A phenylalanine lay at the heart of this site on the COX assembly mitochondrial protein from Phaffomycetaceae, in a largely helical surface where hydrophobic side chains were bordered by lysines and arginines. The binder was a nanobody of 118 residues.

Target sequence: MDKHNEKLPVWMLTPGEEKEARKRWKDYAYHQCDDAVKKFAECSKAAGLKVLFQCTDARDAMNACILKYQGPGELDRQRRILIAEKQSKLAEQK

Starting nanobody: QVQLQESGGGLVQPGGSLRLSCAASGSTDNILYMGWYRQVPGKERELVATIIFVGITNFADSARGRFTISRGNAKNTVYLQMNNLKPEDTAVYYCWSEGLFSPGKKTWGQGTQVTVSS

Predicted structure:
């Protein structure tokens, strides 16, 4: 009996896999919001220390974008992607 | 949420150097800013240096050219290297941070004393 297949259902992530899902979840949002992040970065370069009160529109736009894509539903989607990758790897071993 | 722990303060002669450290712990998700303020008794805290999450650094005019700010390997530790220290740099130095999702809400460390005196 292969103990690997009996320890956890393939749909249940290990703690390490959960960390990976959370990393992908954060990375996804920043990738989707690349333009907003770049606009904030450009404003930050120009503003110097004034970034704390001058770039608030760019910051708030970036924040709103990231919140849009970093919702709990997106975390569940990233978990499902990892589960599908586990299933695909197991199928390849057959 | 985030806890900040400063270290590295002390007494130094004019022209000397000190390196301050600030370690962030707890919920360190999406830190937007980290940096340093300083406060002389009887005055408001003044911003000294910032580092934002994309790595851009900025300095007050009084610190420019003498201080550098950097991030450690784990990205949750920030260092302030202070060179060519002057008596007017004497202050309590506070680490601070601000999260992306809590704009305007600053988290402060306990402060570390820097004294520049002969």
């Amino acid at each position: 009996m292969d103990k690997h297949n009996e320890k956890l259902p393939v749909w249940m992530l290990t703690p390490g896999e959960e960390k990976e899902a959370r990393k992908r979840w954060k990375d996804y949002a920043y990738h989707q919001c690349d333009d907003a992040v770049k606009k904030f970065a450009e404003c930050s370069k120009a503003a110097g220390l004034k970034v704390l009160f001058q770039c608030t529109d760019a910051r708030d736009a970036m924040n709103a974008c990231i919140l849009k894509y970093q919702g709990p539903g997106e975390l569940d989607r990233q978990r499902r992607i990892l589960i599908a990758e586990k299933q695909s790897k197991l199928a390849e071993q057959k | 949420q985030v806890q900040l722990q400063e270290s590295g303060g002390g007494l130094v002669q004019p022209g000397g150097s000190l390196r301050l450290s600030c370690a962030a712990s707890g919920s360190t998700d999406n830190i937007l800013y980290m940096g340093w303020y300083r406060q002389v008794p009887g005055k408001e805290r003044e911003l000294v240096a910032t580092i934002i999450f994309v790595g851009i650094t900025n300095f007050a005019d009084s610190a420019r050219g003498r201080f550098t700010i950097s991030r450690g390997n784990a990205k949750n530790t920030v260092y302030l290297q202070m060179n060519n220290l002057k008596p007017e740099d004497t202050a309590v130095y506070y680490c601070w941070s601000e999260g992306l999702f809590s704009p305007g809400k600053k988290t402060w460390g306990q402060g570390t004393q820097v004294t520049v005196s002969s």

Every structure and every statement about binding here comes from computational prediction, not measurement. Residues are numbered sequentially along each chain, not by an antibody scheme. All mutations were made in the nanobody, and each mutant was built from and compared with the parent sequence, the best design up to that point.

## Ile52 and Phe101

The first mutant had phenylalanine in place of Ile52, a CDR2 residue that grazed the target's Phe40 and Ser44, and asparagine in place of Phe101, which lay against target Asn63 and Leu67 from CDR3. Predicted affinity fell. Phe52 reached target Phe40, but Asn101 found no lasting partner, and the nanobody's Leu32 and Tyr33 lost contacts, perhaps displaced by the new ring.

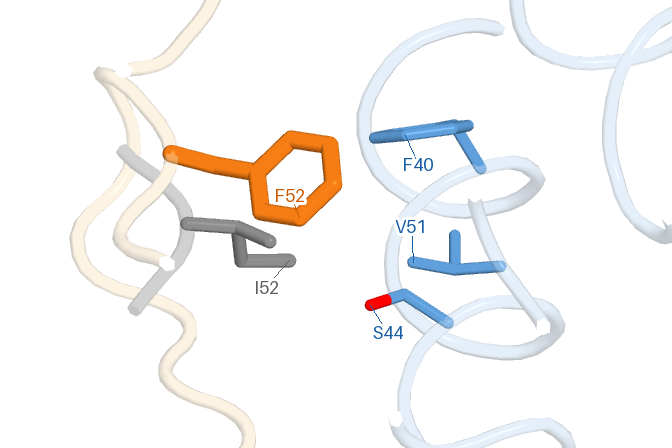
Phenylalanine in place of Ile52 near target Phe40, Ser44 and Val51, with the old side chain gray, the new one orange and target residues blue. In every panel, a dashed line is a polar contact in that particular model; the text goes by what most predictions agree on, which may be fewer bonds.

## Tyr33 and Asn58

Phenylalanine went in place of Tyr33 (CDR1), which touched target Phe40, Val51 and Leu52 and hydrogen-bonded to the Val51 backbone. Leucine went in place of Asn58 (CDR2), which met target Gly48 and Leu49 and bonded to the Gly48 backbone. The modelled interaction got stronger, and both mutations were kept. Phe33 still covered Val51 and Leu52, Leu58 rested on Gly48, and the nanobody's Glu98 gained a salt bridge with target Arg59. Nonpolar groups may have suited this greasy patch well enough to offset the lost hydrogen bonds.

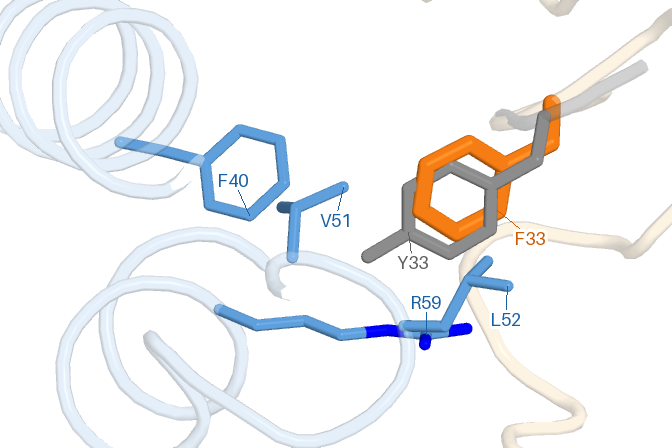
Phenylalanine in place of Tyr33, with target Phe40, Val51, Leu52 and Arg59.

## Asp29, Phe53 and Phe59

This mutant carried glutamine in place of Asp29, lysine in place of Phe53 and leucine in place of Phe59. Asp29, in CDR1, had formed a salt bridge with target Arg22 and a backbone hydrogen bond to Lys26. In CDR2, Phe53 had contacted target Tyr30, Val37 and Met62, while Phe59 only brushed Leu49. The mutant underperformed in silico. Gln29 merely leaned on Lys26, Lys53 retained only Tyr30, and Leu59 stayed peripheral. Losing either the charge pair or the ring could have been responsible.

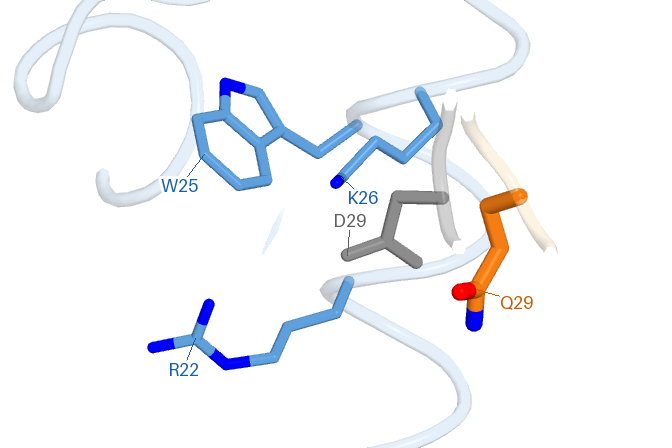
Glutamine in place of Asp29, with target Arg22, Trp25 and Lys26.

## Asn30, Val54 and Ser102

Next came aspartate in place of Asn30, phenylalanine in place of Val54 and threonine in place of Ser102. Asn30 had hydrogen-bonded to target Tyr30 and Gln70; Val54, in CDR2, had scarcely reached target Val37 and Ala41, and Ser102 had skimmed Arg59. Predicted affinity rose, and all three entered the parent sequence. Asp30 had no stable contact and Thr102 remained marginal, but Phe54 settled against target Val37, Phe40 and Ala41. Filling that hydrophobic space was the likeliest benefit, though it was not tested alone.

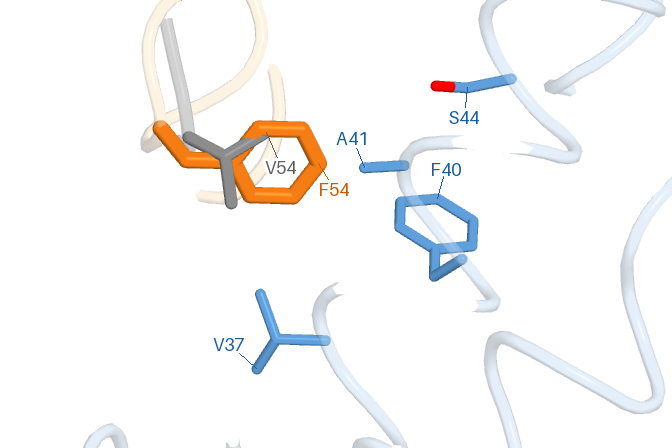
Phenylalanine in place of Val54, with target Val37, Phe40, Ala41 and Ser44.

## Phe33, Thr50 and Phe101

Leucine in place of Phe33 was combined with serine in place of Thr50 and tyrosine in place of Phe101. The old residues had respectively covered target Val51 and Leu52, grazed Leu49, and lain along Asn63, Ile66 and Leu67. The predicted effect was strongly negative. No reliable complex emerged, so contacts could not explain the loss, although leucine may have covered Val51 and Leu52 less fully than a ring.

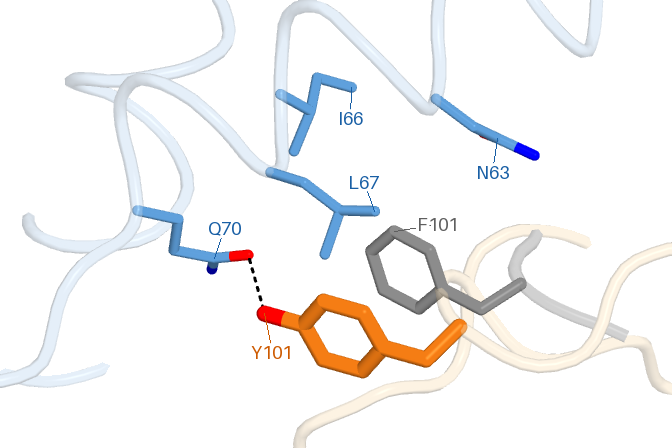
Tyrosine in place of Phe101, with target Asn63, Ile66, Leu67 and Gln70.

## Phe33 and Phe53

Serine in place of Phe33 and histidine in place of Phe53 altered the rings facing target Val51 and Leu52 and target Tyr30, respectively. Predicted affinity fell steeply, and the nanobody could not be placed with confidence. Making both positions more polar probably sacrificed too much hydrophobic contact.

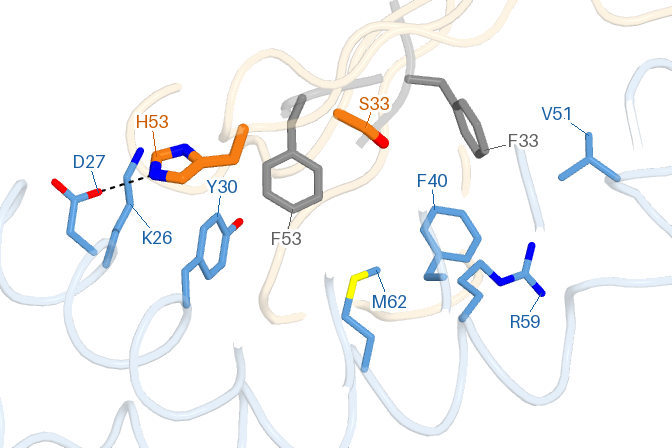
Histidine in place of Phe53 and serine in place of Phe33, with target Lys26, Tyr30, Phe40 and Val51 among the residues drawn.

## Asp29 and Phe53

Glutamate was tried in place of Asp29, whose backbone bonded to target Lys26, with tryptophan in place of Phe53, the neighbor of target Tyr30. The modelled interaction was essentially unchanged, and the parent sequence stayed. Glu29 preserved the bond, and Trp53 touched Lys26 as well as Tyr30. Conserving the acid and the aromatic character apparently sufficed to hold level.

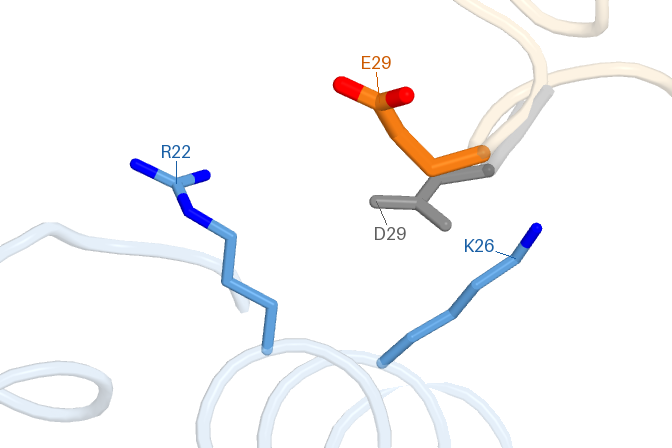
Glutamate in place of Asp29, with target Arg22 and Lys26.

## Phe53, Gly99 and Leu100

Histidine in place of Phe53, beside target Tyr30, was joined in CDR3 by asparagine in place of Gly99 and proline in place of Leu100. The backbones of Gly99 and Leu100 had bonded to target Arg59 and Asn63 respectively, and the leucine also touched Ile66. This mutant underperformed badly in silico and gave no trustworthy binding mode. Proline, which lacks an amide hydrogen and restricts the backbone, may have distorted the loop, but its share was not isolated.

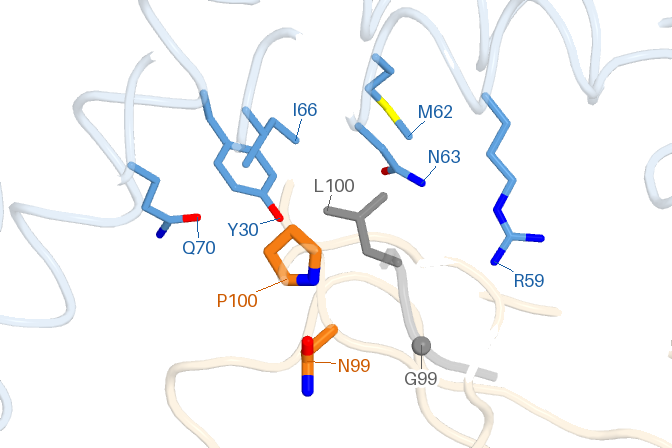
Proline in place of Leu100 and asparagine in place of Gly99, with target Arg59, Asn63, Ile66 and their neighbors.

## Leu32 and Phe101

Serine stood in place of Leu32, a CDR1 residue against target Phe40 and Arg59, and arginine in place of Phe101, which spanned target Asn63, Ile66 and Leu67. The modelled interaction got much weaker. The nanobody moved on the target: Ser32 only grazed Asn63, Arg101 retained just Leu67, and Phe33 traded Val51 for Phe40. Removing a central hydrophobic side chain plausibly unseated it.

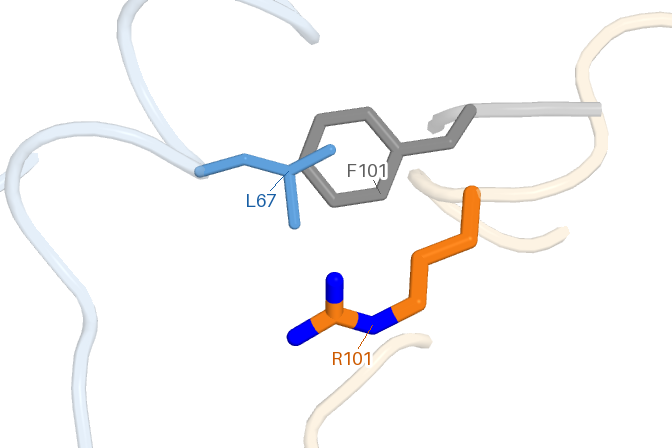
Arginine in place of Phe101 near target Leu67, with the earlier binder superimposed on the new pose.

## Phe54 and Gly99

This mutant had methionine in place of Phe54, which contacted target Val37, Phe40 and Ala41, and tryptophan in place of Gly99, the backbone partner of target Arg59. The predicted effect was neutral, and neither mutation was kept. Both positions retained their contacts, while the nanobody's Asp30 took over from Asp29 at target Lys26. A long, flexible hydrophobic chain seemed able to substitute for the ring at 54.

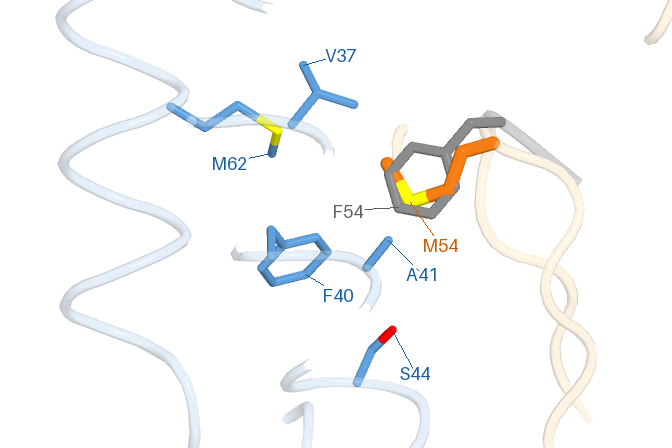
Methionine in place of Phe54, with target Val37, Phe40, Ala41, Ser44 and Met62.

## Phe53 and Phe101

Tyrosine was put in place of Phe53, next to target Tyr30, and lysine in place of Phe101, along target Asn63, Ile66 and Leu67. Predicted affinity rose sharply, and this mutant became the parent sequence. Tyr53 lay against target Lys26 and Tyr30 and hydrogen-bonded to Asp27, while Lys101 touched only Leu67. In CDR1, Asp29 reached target Trp25, the Ile31 backbone bonded to Lys26, and Leu32 moved from Arg59 to Met62. The new hydroxyl offered an attractive explanation, but lysine's contribution could not be separated from it.

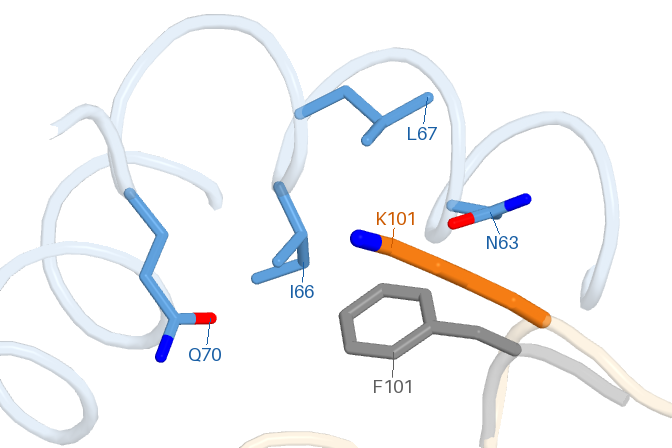
Lysine in place of Phe101, with target Asn63, Ile66, Leu67 and Gln70.

## Phe33, Tyr53 and Phe59

Tryptophan in place of Phe33 accompanied phenylalanine in place of Tyr53 and glutamate in place of Phe59. Phe33 had covered target Val51 and Leu52, Tyr53 had engaged Lys26, Asp27 and Tyr30, and Phe59 had brushed Leu49. The predicted effect was severely negative, with no dependable model of the complex. Crowding at 33, the missing hydroxyl at 53 or the new charge could each have contributed.

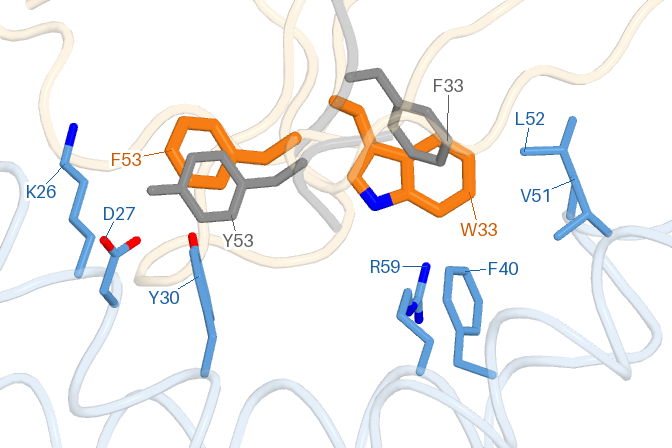
Phenylalanine in place of Tyr53 and tryptophan in place of Phe33, with target Asp27, Tyr30, Val51 and Leu52 among the residues drawn.

## Asp29, Leu100 and Thr102

The mutations were phenylalanine in place of Asp29, serine in place of Leu100 and histidine in place of Thr102. Asp29 had engaged target Arg22, Trp25 and Lys26, Leu100 had rested on Asn63 and Ile66, and Thr102 had skimmed Arg59. Predicted affinity fell a long way. Phe29 and Ser100 made only backbone bonds, His102 had no steady partner, and Lys101 left target Leu67. The loss of both a salt bridge and hydrophobic cover probably mattered.

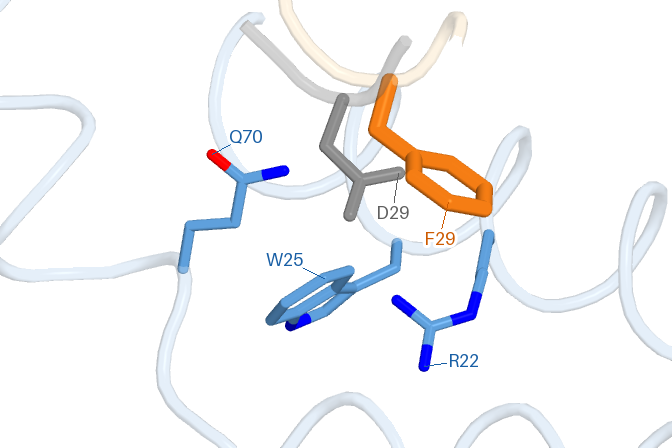
Phenylalanine in place of Asp29, with target Arg22, Trp25 and Gln70.

## Phe54 and Leu100

Isoleucine went in place of Phe54, by now in contact with target Tyr30, Val37, Phe40, Ala41 and Met62, and aspartate in place of Leu100, beside target Asn63 and Ile66. The modelled interaction got far weaker, and the nanobody's position became uncertain. Branched isoleucine may have lacked the reach of phenylalanine or methionine, and a carboxylate was an unlikely partner for Ile66.

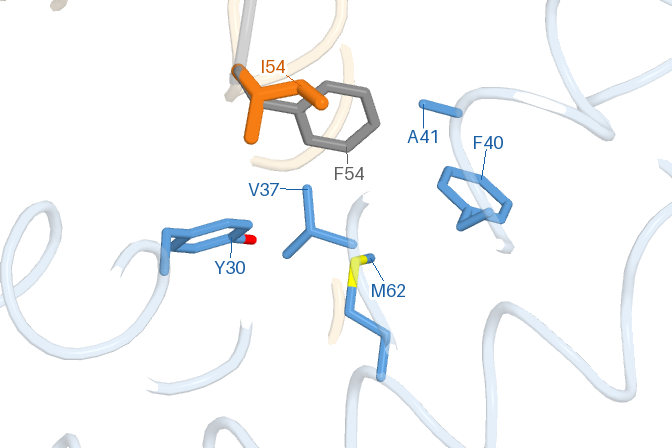
Isoleucine in place of Phe54, superimposed on the earlier design's pose, with target Tyr30, Val37, Phe40, Ala41 and Met62.

## Asp29 and Leu58

Glycine in place of Asp29 removed the side chain facing target Arg22 and Trp25, while phenylalanine in place of Leu58 enlarged the one on target Gly48. The mutant underperformed in silico. Phe58 spread over target Ser44, Gly48, Leu49 and Val51, but Gly29 hardly reached Lys26 and Gln70. The wider contact apparently did not repay the lost salt bridge.

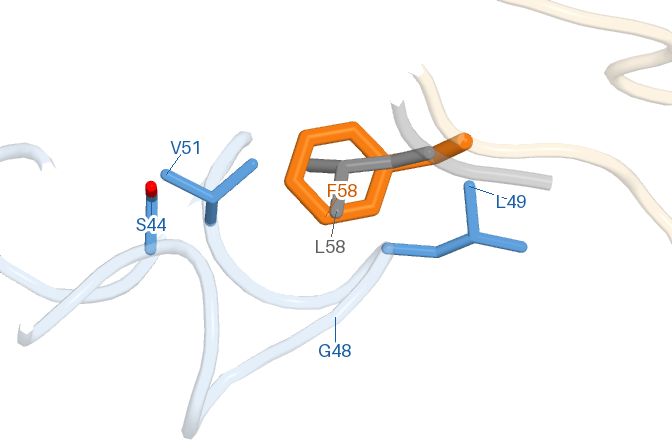
Phenylalanine in place of Leu58, with target Ser44, Gly48, Leu49 and Val51.

## Leu32, Ile56 and Leu58

This mutant had phenylalanine in place of Leu32, leucine in place of Ile56 and isoleucine in place of Leu58. The originals had respectively touched target Phe40 and Met62, Ala41 and Lys45, and Gly48. The predicted effect was negative. Phe32 added target Tyr30 and Ile58 added Leu49 and Val51, but Leu56 lost Ala41. The nanobody's Ile52 also left Phe40 and its Phe54 left Met62, suggesting that the new shapes disturbed a close fit.

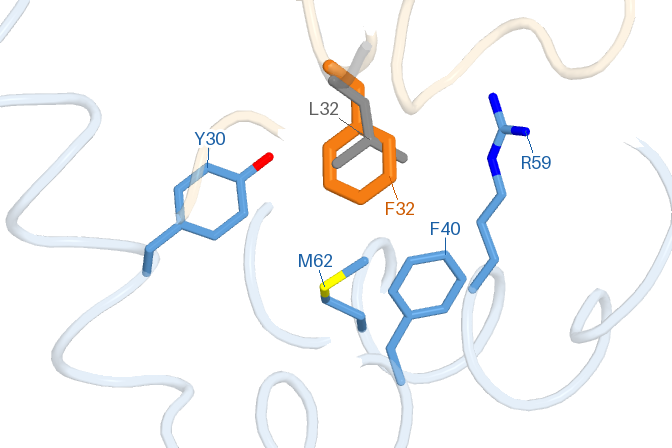
Phenylalanine in place of Leu32, with target Tyr30, Phe40, Arg59 and Met62.

## Tyr53 and Gly99

Tryptophan was tried in place of Tyr53, the partner of target Lys26, Asp27 and Tyr30, with aspartate in place of Gly99, whose backbone bonded to target Arg59. Predicted affinity fell markedly. Asp99 kept that bond without gaining a salt bridge, and Trp53 kept Lys26 and Tyr30 but not Asp27. As tryptophan had earlier seemed comparable to phenylalanine here, the result was consistent with a specific role for the tyrosine hydroxyl, though Asp99 could also have been costly.

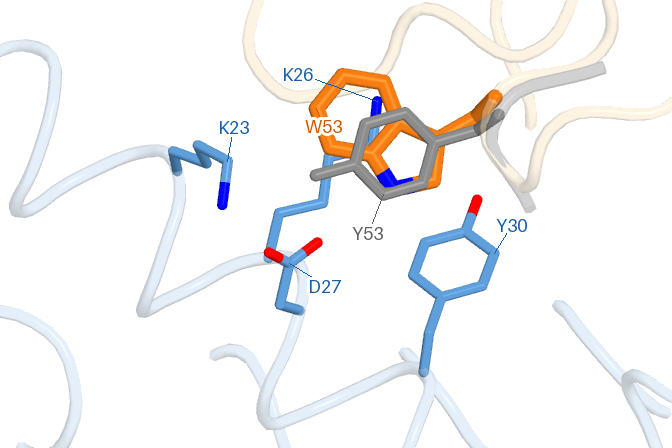
Tryptophan in place of Tyr53, with target Lys23, Lys26, Asp27 and Tyr30.

## Tyr53 and Leu58

Glutamate in place of Tyr53, at target Lys26, Asp27 and Tyr30, was paired with threonine in place of Leu58, at target Gly48. The mutant greatly underperformed in silico. Glu53 formed a salt bridge with Lys26 and still touched Tyr30, and Thr58 bonded to the target's Leu49 backbone. However, the Asp27 bond vanished and the nanobody's Asp29, Ile31 and Phe54 each lost contact area. The new polar links seemed poor substitutes for the phenolic ring.

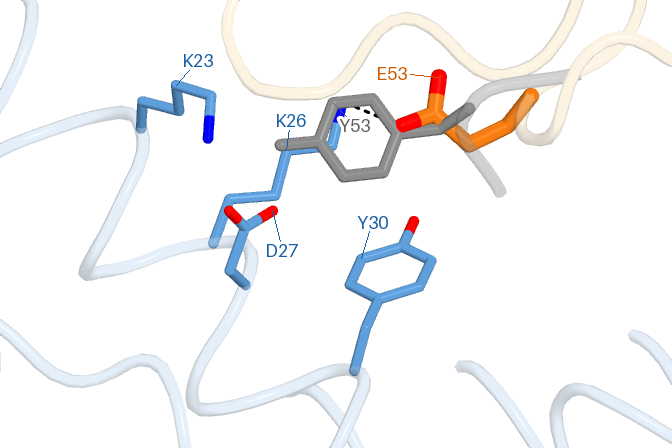
Glutamate in place of Tyr53, with target Lys23, Lys26, Asp27 and Tyr30.

## Phe33 and Tyr53

Leucine went in place of Phe33, on target Val51 and Leu52, and isoleucine in place of Tyr53, against target Lys26, Asp27 and Tyr30. The modelled interaction got drastically weaker, leaving no credible arrangement to inspect. Hydrophobic character alone was apparently insufficient at one or both positions.

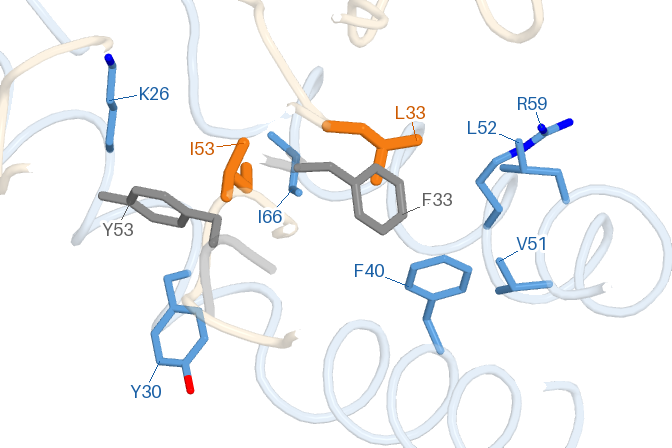
Isoleucine in place of Tyr53 and leucine in place of Phe33, with target Lys26, Tyr30, Val51 and Leu52 among the residues drawn.

## What the predictions favored

The best design was the mutant that introduced Tyr53 and Lys101, which also inherited Asp30, Phe33, Phe54, Leu58 and Thr102. It far outperformed the starting nanobody in silico, and its interface was predicted with confidence.

Final sequence: QVQLQESGGGLVQPGGSLRLSCAASGSTDDILFMGWYRQVPGKERELVATIIYFGITLFADSARGRFTISRGNAKNTVYLQMNNLKPEDTAVYYCWSEGLKTPGKKTWGQGTQVTVSS

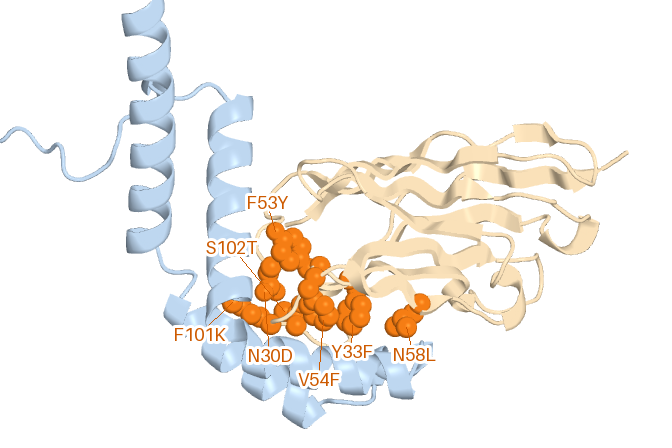
The final complex, with the target pale blue, the binder pale orange and side chains that differ from the start as orange spheres.

The predictions favored a closely fitted hydrophobic center. This meant phenylalanine or perhaps methionine at binder position 54, over target Val37, Phe40 and Ala41; leucine at 32, against Phe40 and Met62; and phenylalanine at 33, on Val51 and Leu52. Binder Ile56, Leu58 and Leu100 extended the cover to target Ala41, Gly48 and Ile66.

At the rim they favored tyrosine at 53, with its ring against target Lys26 and Tyr30 and its hydroxyl available to Asp27, and an acid at 29 near target Arg22. Binder Glu98 and framework Lys75 paired with target Arg59 and Asp27, although neither was varied. Lysine at 101 suited the best design without an evident reason.

Because mutations always came in groups, the cautions remained inferences. The predictions argued against small or polar residues at 32, 33 and 100, giving up the ring at 33 or the tyrosine at 53, and removing the charge at 29. Added contacts at the edge did not rescue mutants that had lost these features.